Binding a minibinder to 6-carboxy-5,6,7,8-tetrahydropterin synthase

The target is bacterial 6-carboxy-5,6,7,8-tetrahydropterin synthase.

Target sequence: MFSLMVEDTFSAAHQLYDYKGPCENLHGHTWKIQLFVEGDVLDKAGMLVDFRVLKAILKEERDILDHSYLNKIVEFSPTSENLSKYLFERISLKMPENVHLKKVTIWESASTWASYSQ

Starting binder sequence: GEAAYRRFLAMFQAFFEANPPGSPASRAAASLFVFFQGVDDDYADEMLRELENEPADPDEVRQVISIAESMVREGYDVARRYLEVARRKAAQ

Every structure and binding effect described here is a computed prediction, and none has been measured.

Which direction does binding move with Q13F, F16Y and E17Q, all in the binder's first helix?

Result: Sharply downward, by prediction. In the parent sequence, binder Phe16 rests against target Ala13, Leu26 and Tyr69, and both it and Glu17 make backbone hydrogen bonds to target Lys72. Binder Gln13 only grazes the surface. The variant cannot be placed reliably. An added hydroxyl may suit Phe16's largely nonpolar patch poorly, but the three edits cannot be separated.

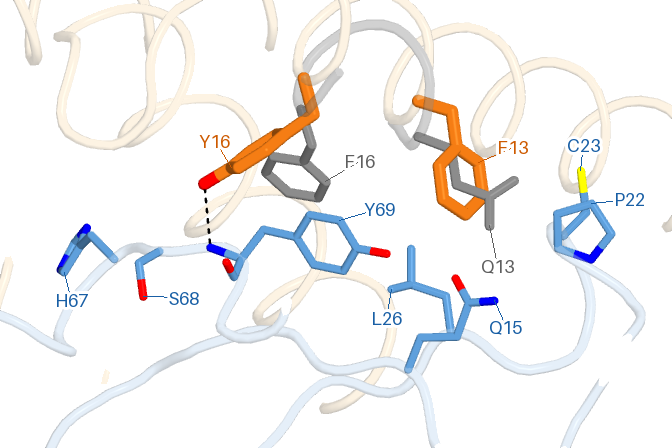
F16Y and Q13F, with old side chains in gray, new ones in orange, and target residues, including Gln15, Leu26 and Tyr69, in blue. Dashes in these pictures mark polar contacts in a single prediction; only those that persist from model to model count as bonds in the text.

Does S26Y, in the second helix, help or hurt?

Result: It hurts predicted binding badly. Binder Ser26 just reaches target His67, and with tyrosine there the model finds no convincing complex. A large ring may simply lack room.

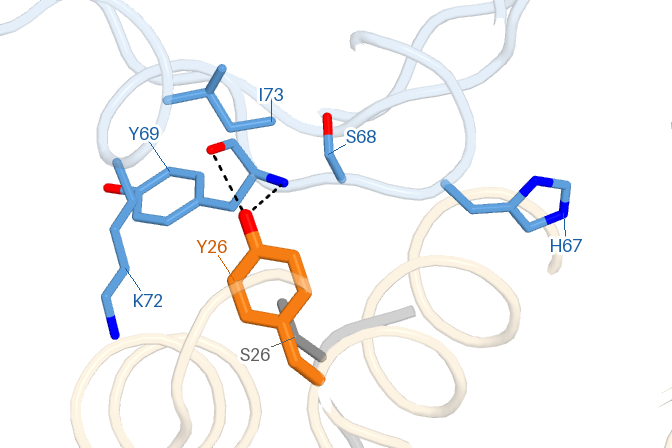
S26Y beside target His67, Ser68 and Tyr69.

Would you expect F12V to help this binder engage the target?

Result: No, it is expected to hinder engagement severely. Binder Phe12 only brushes target Leu26, yet the valine variant has no dependable binding position. So light a contact hardly explains the loss; perhaps the ring supports the binder's own fold.

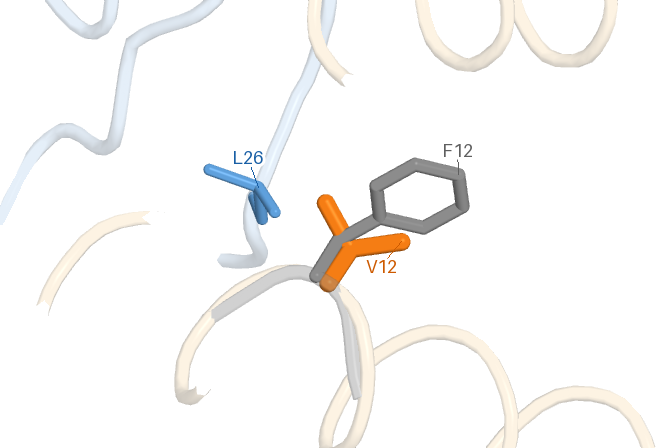
F12V near target Leu26.

Does the A30I variant bind more tightly than the parent sequence?

Result: No, predicted binding is essentially unchanged. Binder Ala30, in the second helix, lies against target His67 and Ser68, and isoleucine also reaches Ala12, Ala13 and Tyr69. Meanwhile, a hydrogen bond to target His67 passes from binder Arg27 to Ser31, and binder Val34 leaves target Ala12. Gains and losses appear to cancel, and alanine stays.

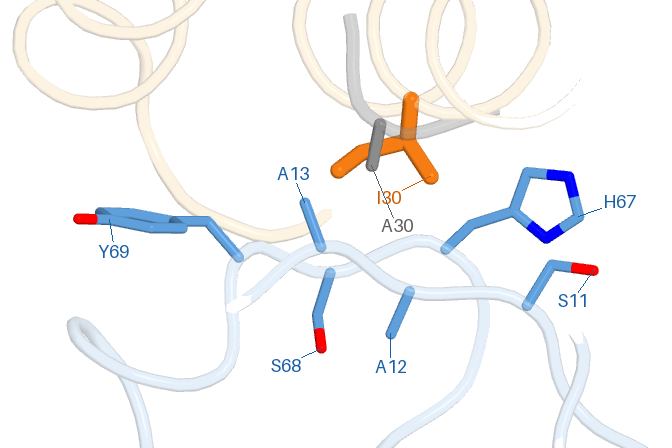
A30I among target Ala12, Ala13, His67, Ser68 and Tyr69.

Is the variant with L9F, F33W and E50P affinity-enhancing, affinity-reducing or neutral?

Result: Strongly affinity-reducing in the model, which settles on no clear complex. Binder Phe33 nestles against target Ala13, Leu26, His27 and Gly28, where tryptophan may be too large. Replacing binder Glu50 removes a like charge near target Asp66, but proline could disrupt the third helix. Binder Leu9 only skims target Asn25 and Leu26. No single edit can take the blame.

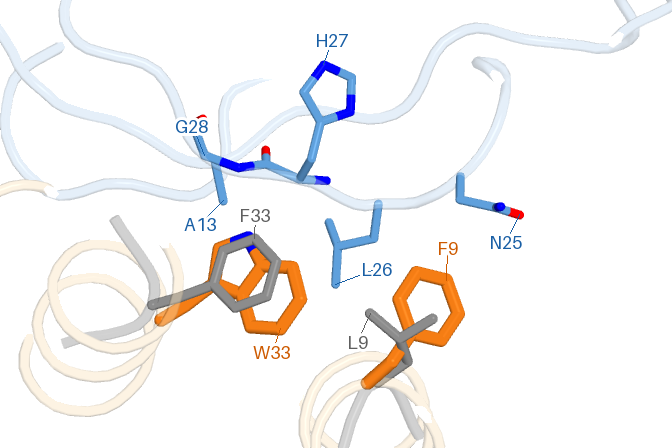
F33W and L9F near target Ala13, Asn25, Leu26 and His27.

Suppose F12Y, F16I and P21W go in together. What happens to binding?

Result: Predicted binding decreases steeply, and no reliable arrangement emerges. The binder loses the Phe16 ring and the loop residue Pro21, which leans on target Lys72 and Ile73. Either loss could spoil the fit, as could the new hydroxyl at binder position 12.

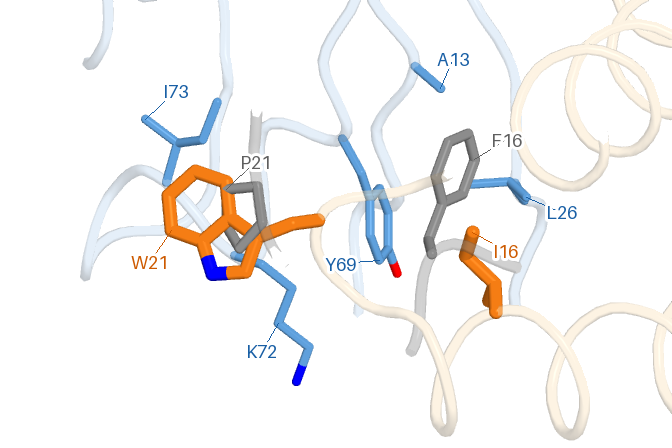
F16I and P21W near target Leu26, Tyr69, Lys72 and Ile73.

Which way does binding move with S26Y, Y43H and E50W?

Result: Far downward in the prediction, with the binder's placement uncertain. The third-helix edits replace binder Tyr43, which contacts target Thr30, and binder Glu50, near target Asp66. S26Y is already damaging alone and could account for this outcome; its companions do not rescue it.

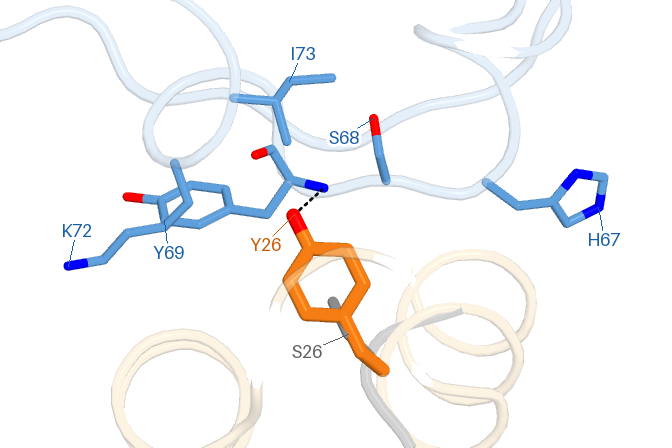
S26Y with target His67, Tyr69, Lys72 and Ile73.

Does Q13K help or hurt?

Result: It helps, the model says. Binder Gln13 makes only glancing contact with target Gln15 and Leu26. Lysine hydrogen-bonds to target Gln15 and Tyr17 and lies against Tyr69. Its long, flexible chain and terminal amine seem suited to reaching these polar groups, outweighing the lost backbone bond from binder Glu17 to target Lys72. Q13K joins the parent sequence.

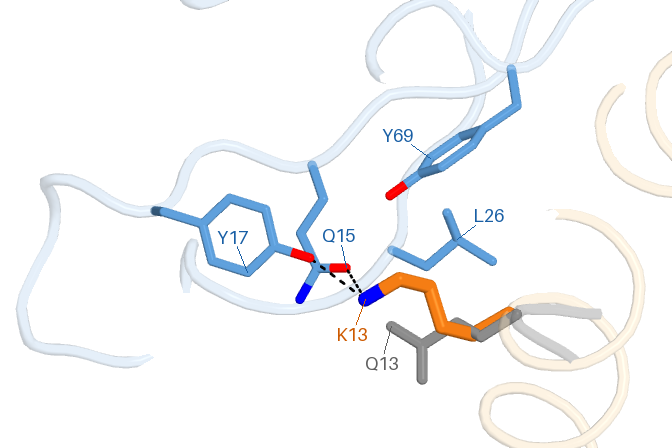
Q13K with target Gln15, Tyr17, Leu26 and Tyr69.

Would you expect D42P, in the loop before the third helix, to help engagement?

Result: Yes, it is predicted to help. Binder Asp42 has no lasting target contact, and proline only grazes target Ser11 and Thr30. The larger changes lie elsewhere. Binder Glu17 and Asn19 gain backbone hydrogen bonds to target Lys72, and binder Arg27 trades its hydrogen bond to target His67 for a salt bridge with Asp66, though binder Ala30 and Ser31 lose some packing. Proline may stiffen the loop and reseat the binder. D42P is carried forward.

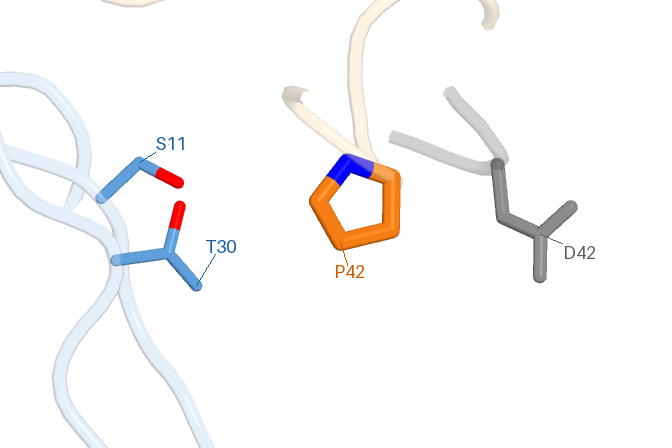
D42P near target Ser11 and Thr30, with the old binder laid onto the new pose.

Does the D40P variant, edited in the same loop, bind more tightly than the parent sequence?

Result: No, computed binding is about the same. Binder Asp40 makes a backbone hydrogen bond to target Thr30, which proline here merely brushes. Binder Lys13 also slips off target Tyr69, and binder Pro21 off target Lys72. The contacts do not explain why these losses cost so little. The parent sequence is unchanged.

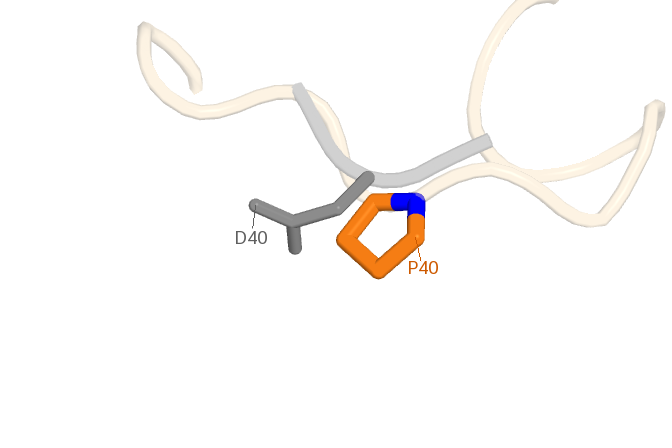
D40P, with no target residue close enough to be drawn.

How would you classify F33Y: affinity-enhancing, affinity-reducing or neutral?

Result: Greatly affinity-reducing, by prediction. One added hydroxyl leaves the model without a trustworthy complex. Binder Phe33 sits against target Ala13, Leu26, His27 and Gly28, a site that probably offers neither the room nor the hydrogen-bond partner a buried hydroxyl needs.

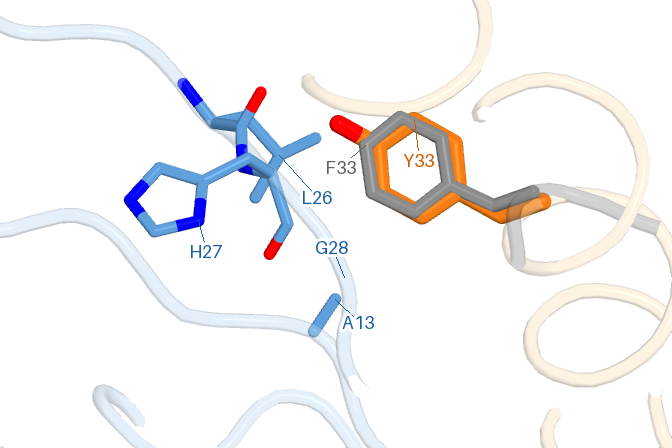
F33Y against target Ala13, Leu26, His27 and Gly28.

Suppose we introduce L9Y in the first helix. What happens to binding?

Result: Modelled binding decreases sharply. In the current parent sequence, binder Leu9 fits against target Asn25 and Leu26; tyrosine keeps only Leu26. One turn along, binder Lys13 loses its hydrogen bonds to target Gln15 and Tyr17 and its contact with Tyr69. The bulkier ring may push this helix out of position.

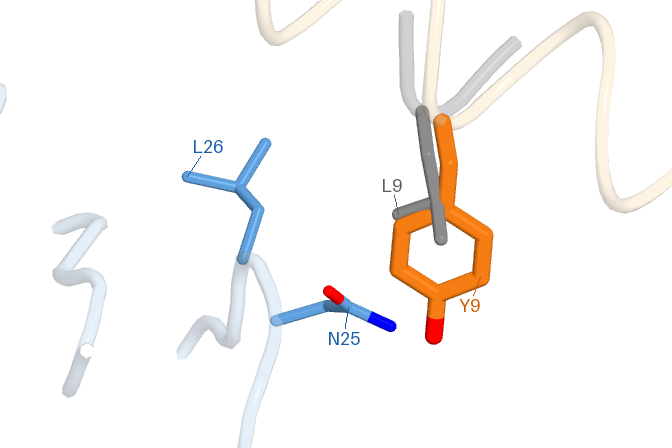
L9Y beside target Asn25 and Leu26.

Which direction does binding move with A30L?

Result: Steeply downward in the model. Binder Ala30 now rests on target His67, and the leucine variant has no well-defined placement. Isoleucine, which is just as large, is tolerated in the starting sequence, so side-chain shape or the changed background probably matters more than size alone.

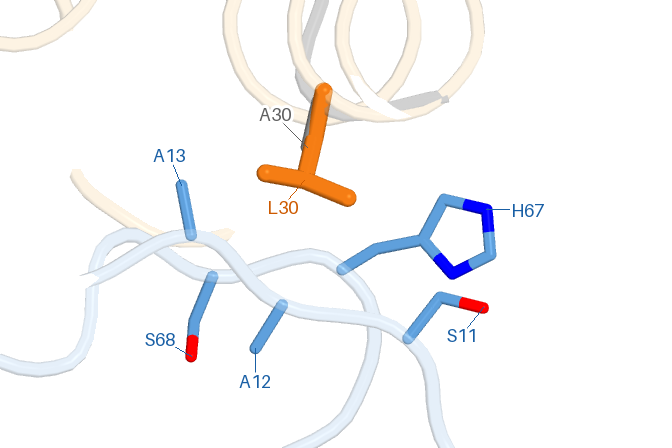
A30L near target Ala12, His67 and Ser68.

Does Y43G, at the start of the third helix, help or hurt?

Result: It helps predicted binding. Binder Tyr43 now lies against target Thr9, Arg62 and His67, hydrogen-bonding to Thr9 and Arg62. Glycine retains only a faint contact with target His67, while binder Val39 settles onto target Thr30. Removing the ring may let the neighboring loop sit better, so a well-connected residue need not be an asset. Y43G enters the parent sequence.

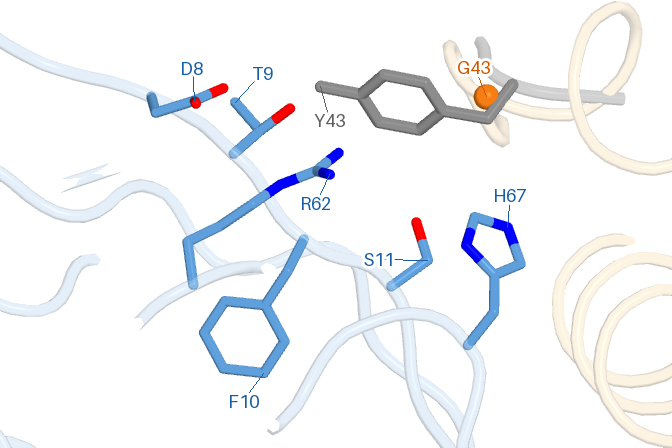
Y43G with target Thr9, Arg62 and His67.

Would you expect A30V to help the binder engage the target?

Result: No, predicted engagement suffers greatly. Valine keeps alanine's contact with target His67 and adds Ala12 and Ser68, and binder Leu9, Ser31 and Val34 also gain contacts. However, binder Gln37 leaves target Gly28, and target Thr30 loses both the packing of binder Val39 and the backbone bond from binder Asp40. The local gain seems to come at the loop's expense.

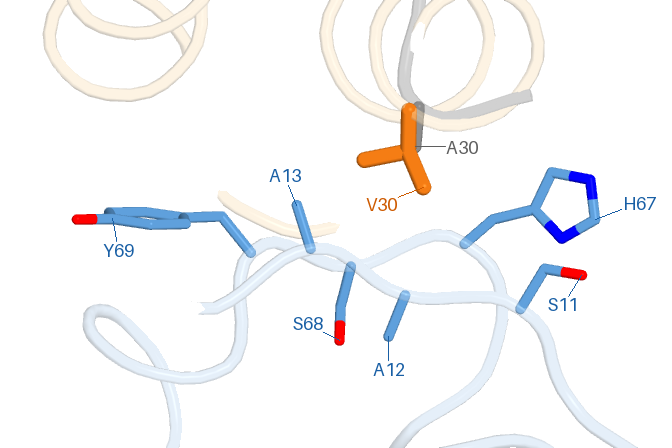
A30V among target Ala12, His67 and Ser68.

Does a variant combining A30V, F35L and D40P bind more tightly than the parent sequence?

Result: Yes, it is predicted to bind more tightly, and all three edits are kept. Binder Val30 again meets target Ala12, His67 and Ser68, but now the backbone bond to target Thr30 survives, made by binder Pro40. Binder Val34 gains target Gly28, while binder Gln37 loses its packing and Lys13 its hydrogen bond to target Gln15. Neither residue at binder position 35 steadily touches the target. A stiffer loop may accommodate valine, but since neither A30V nor D40P helps when tried alone and F35L is never isolated, the credit belongs to the combination.

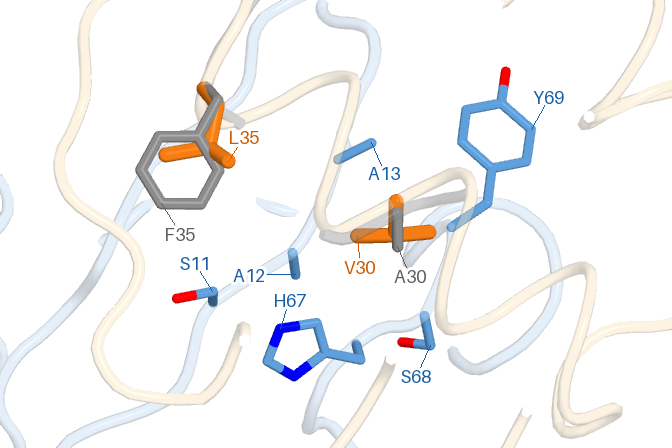
A30V and F35L, with target Ala12, His67 and Ser68.

Suppose R6I goes into the first helix. What happens to binding?

Result: Predicted binding stays about level. Binder Arg6 forms a salt bridge with target Glu24, whereas isoleucine scarcely reaches target Cys23. The bridge may be worth little, as is common for charge pairs exposed to water. Arginine stays.

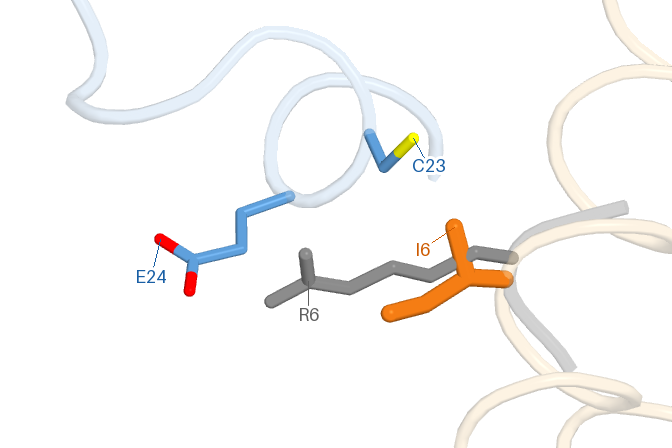
R6I near target Cys23 and Glu24.

The best design overall carries Q13K, A30V, F35L, D40P, D42P and Y43G. It is predicted to bind far better than the starting sequence, and its interface is modelled with confidence.

Final binder sequence: GEAAYRRFLAMFKAFFEANPPGSPASRAAVSLFVLFQGVPDPGADEMLRELENEPADPDEVRQVISIAESMVREGYDVARRYLEVARRKAAQ

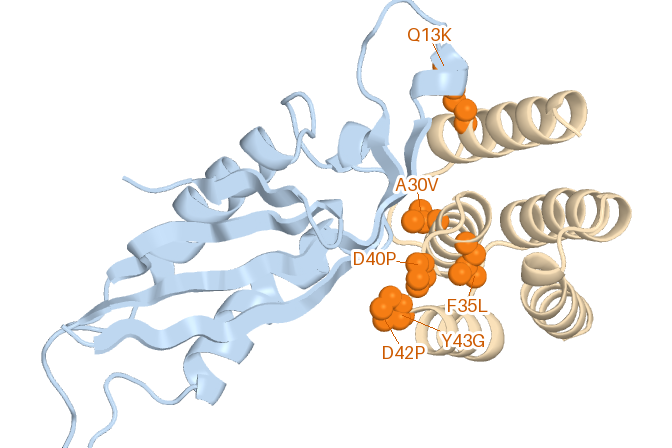
The whole final complex, with the target pale blue, the binder pale orange, and side chains that differ from the start as orange spheres.

What, then, does this target want from a binder? The predictions favor phenylalanines at binder positions 16 and 33, both against target Ala13 and Leu26, with the clearest evidence at 33. They favor Leu9, Phe12 and a long, polar Lys13 in the binder's first helix. Backbone bonds from binder Phe16, Glu17 and Asn19 hold target Lys72, with binder Pro21 alongside, while binder Arg27, Asp41 and Met47 gather around target His67.

Near target Thr30, the predictions favor a binder loop with Val39 and Pro42, followed by glycine in place of a ring at 43. Valine at binder position 30 is favored only in company with Leu35 and Pro40. They argue against tyrosine at binder positions 9, 26 and 33, valine at 12 and leucine at 30, and against adding local contacts that loosen the loop's hold on target Thr30.